A helical glutamate, lying against heavy-chain tyrosines in the starting complex, marked the site where an antibody Fv was modelled on its target, a CGCGG family rSAM-modified RiPP protein from Bacilli. All complexes were computed, and the binding outcomes drawn from them were predictions rather than measurements.

Target sequence: MGNWSANLETEEYAADRNLILNDSVEAILETNPGNFVNLAVSEAHGNPDAYLVPFLEERFGTSIRIQFIDQCGCGGYVYRVFRQSAAM

Starting Fv, numbered sequentially along each chain: VH: QVQLVQSGAEVKKPGASVKVSCKASGYTDDLPQANWVRQAPGQGLEWMGEIYFNTGTAYYDEKFQGRVTMTRDTSISTAYMELSRLRSDDTAVYYCARYSVRKSITLEYWGQGTTVTVSS VL: DIQMTQSPSFLSASVGDRVTITCRASQSIGKYLAWYQQKPEKAPKRLIYKASTLDSGVPSRFSGSGSGTEFTLTISSLQPEDFATYYCQQYYLFEWTFGQGTKLEIK

The predicted pose of the binder on its target:
Amino acid sequence: MGNWSANLETEEYAADRNLILNDSVEAILETNPGNFVNLAVSEAHGNPDAYLVPFLEERFGTSIRIQFIDQCGCGGYVYRVFRQSAAM
Amino acid sequence: QVQLVQSGAEVKKPGASVKVSCKASGYTDDLPQANWVRQAPGQGLEWMGEIYFNTGTAYYDEKFQGRVTMTRDTSISTAYMELSRLRSDDTAVYYCARYSVRKSITLEYWGQGTTVTVSS
Amino acid sequence: DIQMTQSPSFLSASVGDRVTITCRASQSIGKYLAWYQQKPEKAPKRLIYKASTLDSGVPSRFSGSGSGTEFTLTISSLQPEDFATYYCQQYYLFEWTFGQGTKLEIK
Repeated sequence: MGNWSANLETEEYAADRNLILNDSVEAILETNPGNFVNLAVSEAHGNPDAYLVPFLEERFGTSIRIQFIDQCGCGGYVYRVFRQSAAM
Repeated sequence: QVQLVQSGAEVKKPGASVKVSCKASGYTDDLPQANWVRQAPGQGLEWMGEIYFNTGTAYYDEKFQGRVTMTRDTSISTAYMELSRLRSDDTAVYYCARYSVRKSITLEYWGQGTTVTVSS
Repeated sequence: DIQMTQSPSFLSASVGDRVTITCRASQSIGKYLAWYQQKPEKAPKRLIYKASTLDSGVPSRFSGSGSGTEFTLTISSLQPEDFATYYCQQYYLFEWTFGQGTKLEIK
């Protein structure tokens, strides 16, 4: 995938935080190095800064960079996860 | 290509400790963790825990909590697993395994295994 | 803690047979299941991840399917090198768990 967006706001995610965690990892893995994926996550489990960002940073280390983009009026959060190219 | 090379076989007495090493060769920048899996003779695979190289944080299966310590040395791409207060039922082959964050968060690379025998 | 149960525990089959191994999770794990093959005195080898994605270099006779709590590994035409023990593994939670294994033997 080039630059794209993953919708993690649907009802199944509101019921299961672990699904957000696992599907976020998968969305990053599906993103080509040098591209980004926007992760759209609801407020159902609180602010994703508390659980999602630390989780992804630990698992991916320096292979990603995470930027908070926006919070919509509906209470959703958008994180841009930039997938770094491998060092030569 | 990535290769994981583990330390050699160990024979220990009950009550002792064992420390197994696992060194990665090749490009490892996208392998941020190491996992440890053991297999007793004639038995299945048993996940013991994992350690992340960037933070040094380890997560252990409940069964081993309090007896296992996982550490790493990032400068030599080496993970360590230490199991204390050994019992005869800790006799097993101990594998290290790592995965690349490029494909999947599942165990892609496996070491050759380290046989640990605990006997009187 | 998610328990993974494989069936059958033992399977006897002939070269050329189609075989199916089943793995059941005690709770939904979505698609987060991997399959491993292990030959005697060797480390396990990853065959499939994400329930159905074949790893590089794995023959196309291997396939995986399922989601939620029920998963299958299928070998469409059994070859001599396929006699081994097969493990499923969930990676939905931190505390990863393996199935007990299915030993595939020559009939």

The first design, heavy-chain Tyr52Ser, removed a CDR-H2 ring that rested on target Glu58 and Arg59. Predicted binding was essentially unchanged. The serine only grazed Glu58, but heavy-chain Pro32, Gln33 and Tyr99 gained contacts with the same target helix, which may have compensated. The parent sequence, replaced only when a design improved on it, was retained.

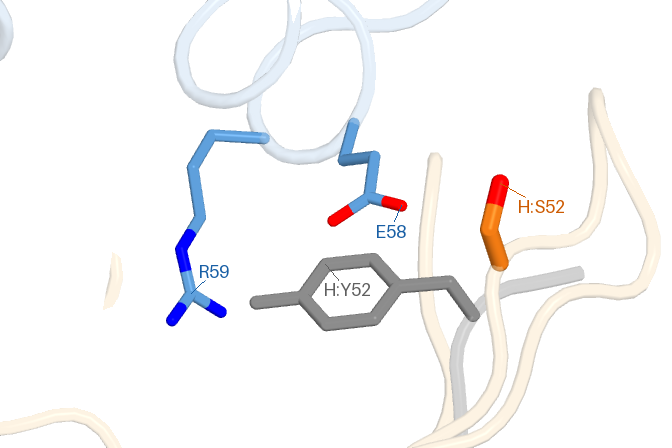
Heavy-chain Tyr52Ser, with the old side chain gray, the new one orange, and target Glu58 and Arg59 blue. Only one of the repeated predictions is pictured each time, with dashes for its possible hydrogen bonds; the text goes by what most predictions agree on, which may be fewer bonds.

In heavy-chain Tyr59Phe + light-chain Tyr91Asn, the former tyrosine had packed against and hydrogen-bonded to target Glu58, while the latter had brushed target Asn22. This design was predicted to bind far worse, and no reliable complex emerged. Loss of the Tyr59 hydroxyl was a plausible cause, although neither mutation was isolated.

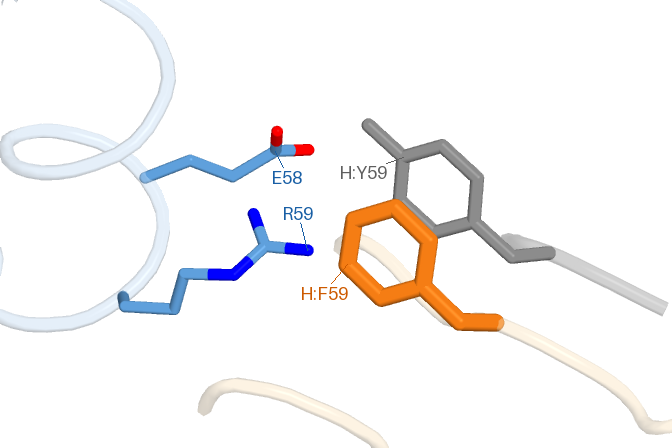
Heavy-chain Tyr59Phe beside target Glu58 and Arg59.

Heavy-chain Tyr27Asn + Tyr52Glu replaced a tyrosine bonded to the backbone of target Ala87, along with the ring over Glu58 and Arg59. The pair underperformed severely in silico and could not be placed with confidence. Since serine was tolerated at position 52, repulsion from target Glu58 or the change at position 27 seemed likelier causes than loss of that ring alone.

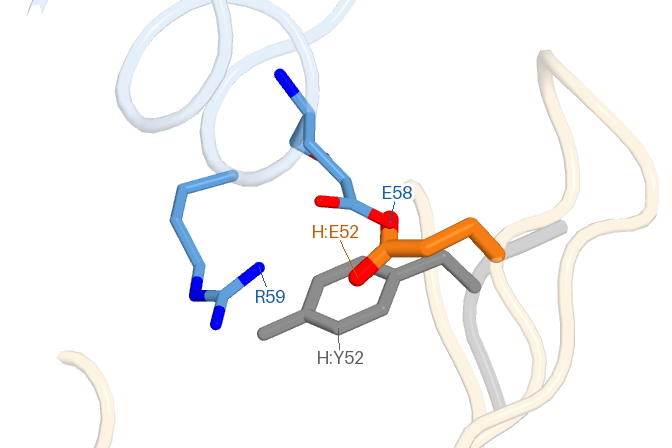
Heavy-chain Tyr52Glu with target Glu58 and Arg59.

Light-chain Tyr32Leu altered a CDR-L1 residue that packed against and hydrogen-bonded to target Asn22 and Asp23. It was predicted to be tolerated, without gain, and was not kept. Leucine lay against target Asn22 and Glu26, and new packing by light-chain Phe94 and heavy-chain Thr55 perhaps offset the lost bonds.

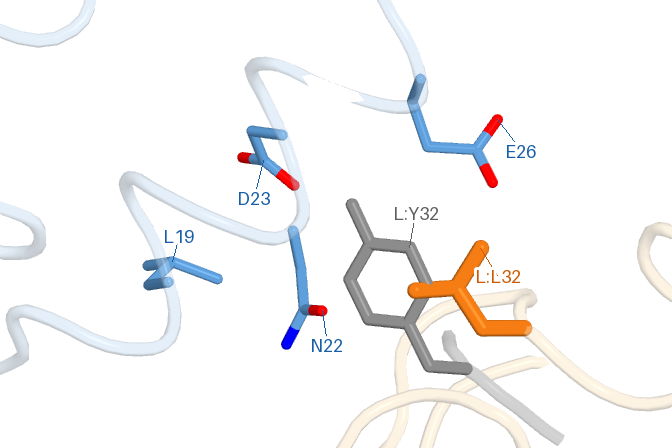
Light-chain Tyr32Leu among target Leu19, Asn22, Asp23 and Glu26.

Light-chain Tyr32Ala + Leu93Asp changed the same tyrosine and a leucine resting on target Asn18. Predicted binding was weaker, with no dependable pose. Alanine may have been too small to pack as leucine had, or aspartate unwelcome near an acidic surface.

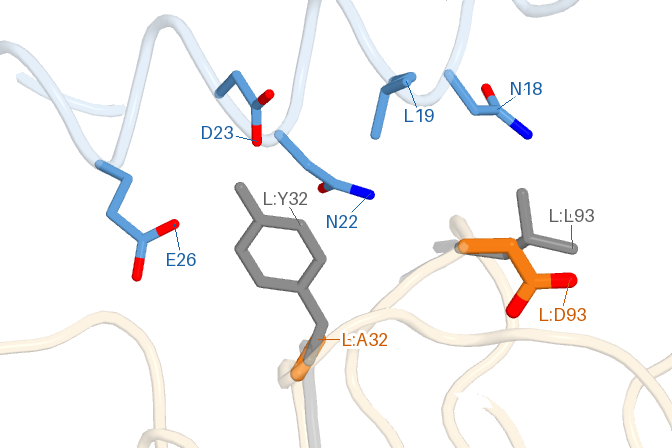
Light-chain Tyr32Ala + Leu93Asp near target Asn18, Asn22 and Asp23.

Heavy-chain Ile105Val shortened a CDR-H3 side chain in contact with target Val25. The mutation was expected to hurt. The resulting geometry was uncertain, but valine plausibly fell short of this hydrophobic partner.

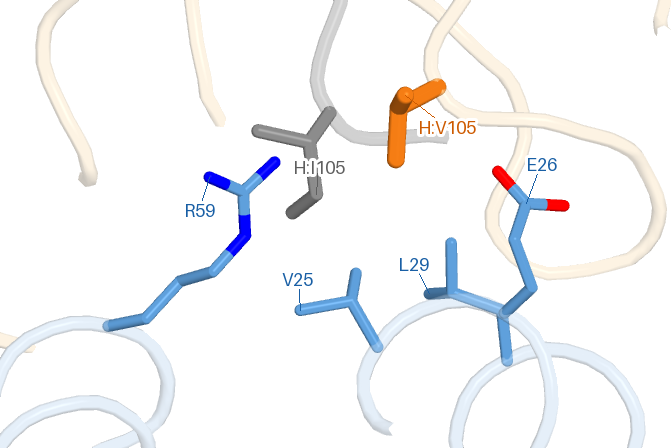
Heavy-chain Ile105Val with target Val25, Glu26, Leu29 and Arg59.

Light-chain Tyr92Leu replaced a CDR-L3 residue that lay over target Asn18 and Leu19 and hydrogen-bonded to Asp16, to the Leu19 backbone and, through its own backbone, to Asn22. The design was predicted to bind worse and gave no trustworthy complex. Leucine probably could not replace the combination of a broad ring and a polar hydroxyl.

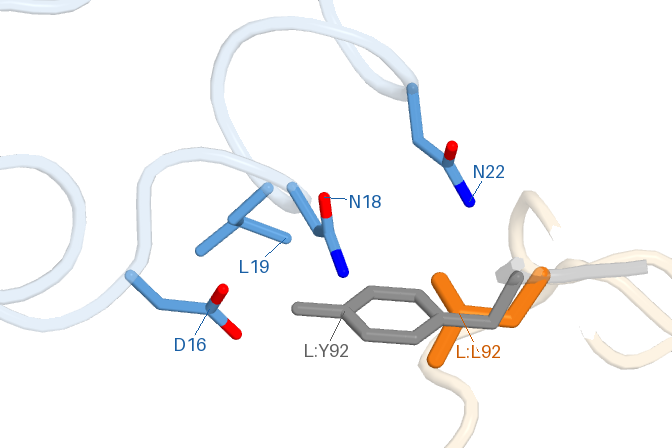
Light-chain Tyr92Leu facing target Asp16, Asn18, Leu19 and Asn22.

Light-chain Tyr92Leu + Phe94Val also removed a ring that only skimmed target Arg59. The combination was predicted to be highly damaging, and its pose was unresolved. The larger loss than with Tyr92Leu alone suggested a role for Phe94 that its slight contact did not explain.

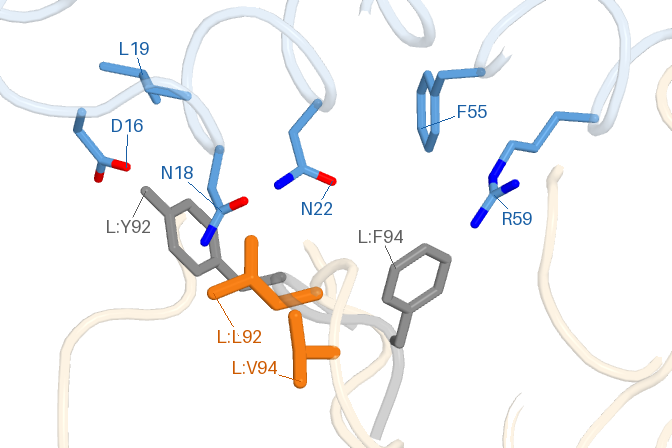
Light-chain Tyr92Leu + Phe94Val with target Asp16, Leu19, Phe55 and Arg59.

Light-chain Gly30Tyr added a side chain where CDR-L1 had made no consistent target contact. It outperformed the parent sequence in silico by a wide margin and was carried forward. The ring settled on target Leu19, probably burying exposed hydrophobic surface that glycine could not reach.

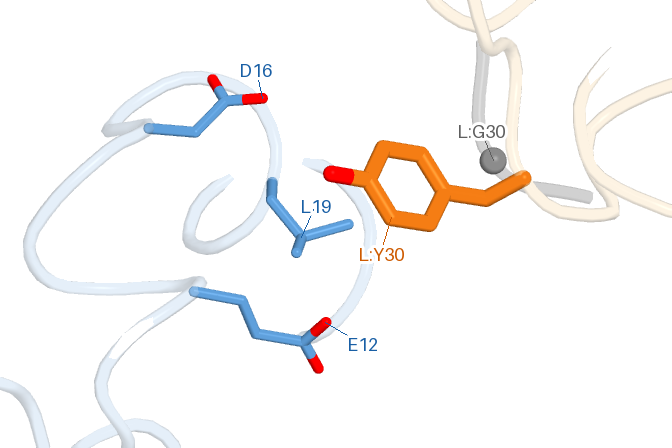
Light-chain Gly30Tyr near target Glu12, Asp16 and Leu19.

Light-chain Tyr91Ala truncated the tyrosine that brushed target Asn22. Predicted binding was weaker. Alanine kept that marginal contact, while heavy-chain contacts shifted: Glu50 gained a salt bridge to target Arg59, Pro32 lost its packing there, and Tyr27 packed against target Ala87. These changes did not explain the loss; the ring may have supported the neighbouring loops.

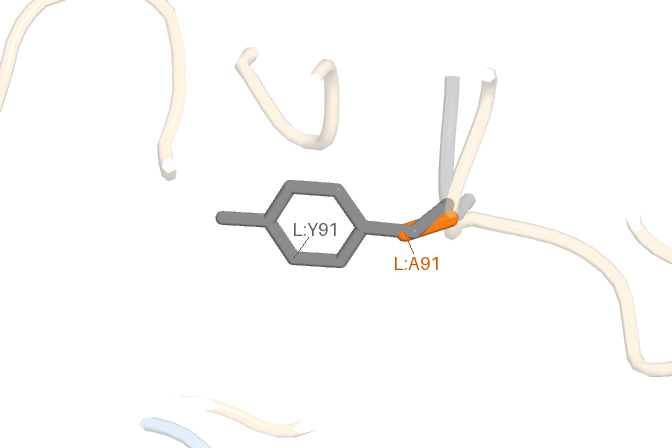
Light-chain Tyr91Ala, with no target residue near enough to be drawn.

Heavy-chain Ile105Trp enlarged the residue touching target Val25. It underperformed in silico, even though tryptophan reached target Asn22, Val25, Phe55 and Arg59. Together with the valine result, this suggested a space suited to isoleucine, where wider contact did not mean a better fit.

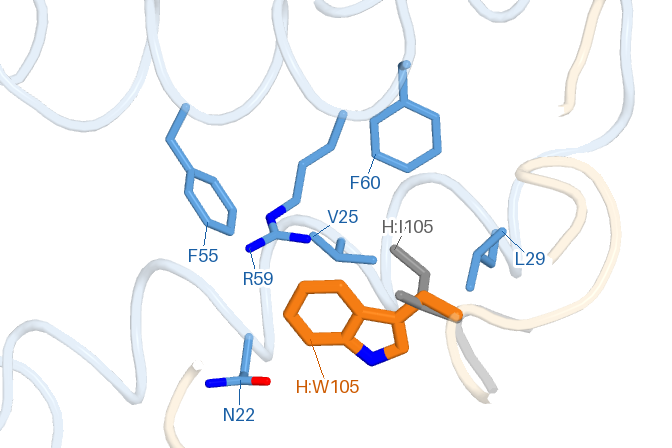
Heavy-chain Ile105Trp among target Asn22, Val25, Phe55 and Arg59.

Heavy-chain Val101Leu lengthened a CDR-H3 residue that touched target Phe60 and bonded through its backbone to target Arg83. It was predicted to be advantageous and joined the parent sequence. Leucine preserved both interactions and reached target Leu29, probably covering the hydrophobic patch more fully. Among other shifts, light-chain Tyr30 gained a hydrogen bond to target Asp16, and heavy-chain Arg102 lost its backbone bond to Arg83.

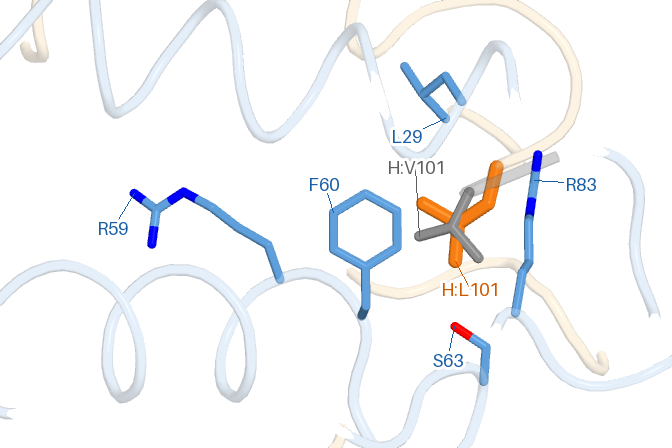
Heavy-chain Val101Leu beside target Leu29, Phe60 and Arg83.

Heavy-chain Arg102Trp changed the adjacent residue, by then only in glancing contact with target Leu29 and Arg83. Predicted binding stayed about level, and arginine was retained. Tryptophan leaned on target Pro33, a contact that apparently added little.

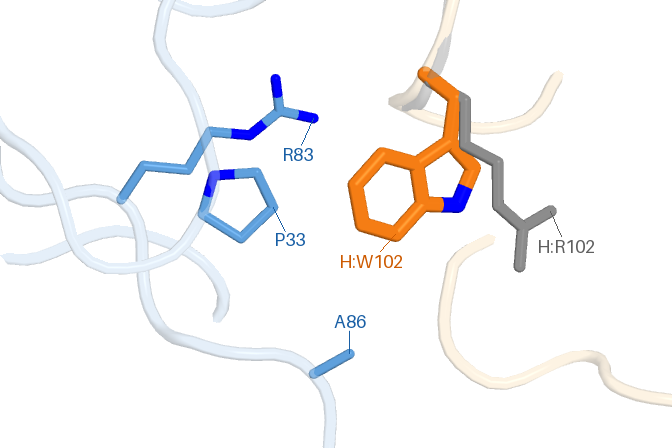
Heavy-chain Arg102Trp with target Pro33, Arg83 and Ala86.

Light-chain Tyr32Arg + Tyr92Arg exchanged the tyrosines bonded to target Asp23 and Asp16, respectively. Predicted binding was far weaker, with no credible pose. Although complementary in charge, flexible arginines may have failed to reproduce the packing and bond geometry of the rings.

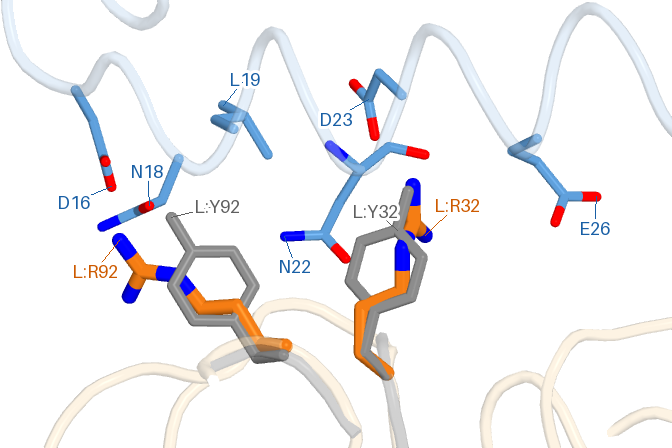
Light-chain Tyr32Arg + Tyr92Arg superimposed on the parent pose, with target Asp16, Leu19, Asn22 and Asp23.

Light-chain Tyr32Phe + Tyr92Asp altered the same aspartate-bonded pair. It was expected to hurt greatly, and its placement remained uncertain. Because position 32 had earlier tolerated losing its hydroxyl, suspicion fell on Tyr92Asp, which removed a ring and could have repelled target Asp16.

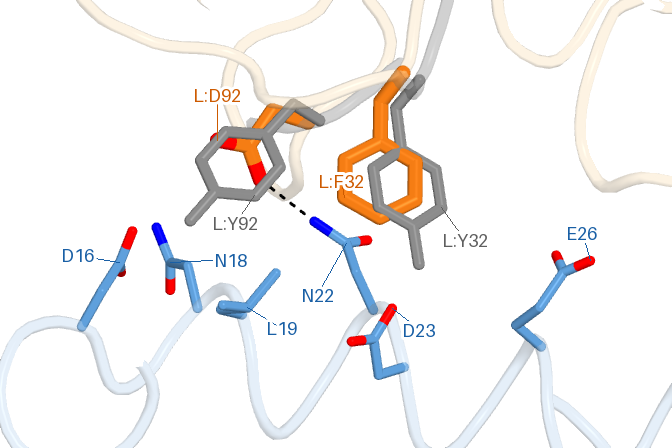
Light-chain Tyr32Phe + Tyr92Asp near target Asp16, Leu19, Asn22 and Asp23.

Heavy-chain Thr57Asn + light-chain Leu93Ser replaced a threonine that scarcely reached target Glu58 and the leucine on target Asn18. The design was predicted to bind better, and both mutations were kept. Heavy-chain Asn57 and Thr55 now hydrogen-bonded to Glu58, whereas light-chain Ser93 only grazed Asn18 and light-chain Tyr30 lost its bond to target Asp16. Fuller bonding of the glutamate was a plausible reason, but the mutations were not tested separately.

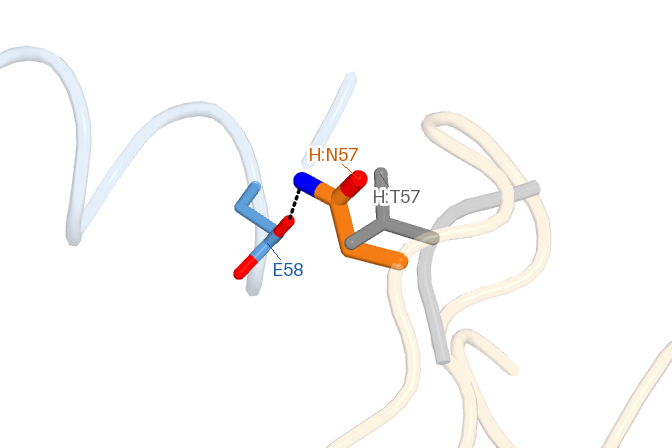
Heavy-chain Thr57Asn beside target Glu58.

The best design overall thus combined heavy-chain Thr57Asn + Val101Leu with light-chain Gly30Tyr + Leu93Ser. Its interface was modelled with confidence, and it was predicted to bind far better than the starting Fv.

Final sequence: VH: QVQLVQSGAEVKKPGASVKVSCKASGYTDDLPQANWVRQAPGQGLEWMGEIYFNTGNAYYDEKFQGRVTMTRDTSISTAYMELSRLRSDDTAVYYCARYSLRKSITLEYWGQGTTVTVSS VL: DIQMTQSPSFLSASVGDRVTITCRASQSIYKYLAWYQQKPEKAPKRLIYKASTLDSGVPSRFSGSGSGTEFTLTISSLQPEDFATYYCQQYYSFEWTFGQGTKLEIK

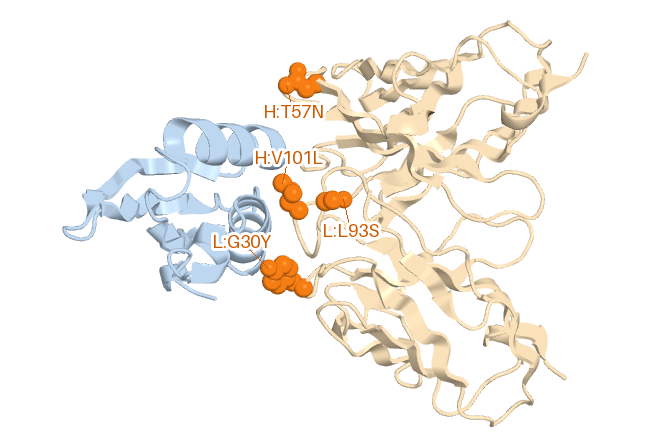
The whole final complex, with the target pale blue, the binder pale orange and the mutated side chains as orange spheres.

Taken together, the predictions favored light-chain tyrosines at positions 30 and 92, covering target Leu19, with Tyr92 also bonding to target Asp16. Light-chain position 32 accepted tyrosine or leucine against target Asn22, and light-chain Lys50, never varied, paired with target Glu26. At the hydrophobic patch of target Val25, Leu29 and Phe60, they favored closely sized aliphatic residues, heavy-chain Leu101 and Ile105. Around target Glu58, the preferred design offered neutral hydrogen-bond donors at heavy-chain positions 54, 55, 57 and 59, while heavy-chain positions 52 and 102 each tolerated a substitution. The predictions argued against replacing light-chain Tyr92, resizing heavy-chain Ile105 or trimming light-chain Tyr91 and Phe94 and, less certainly, against adding acidic side chains near the target's own carboxylates.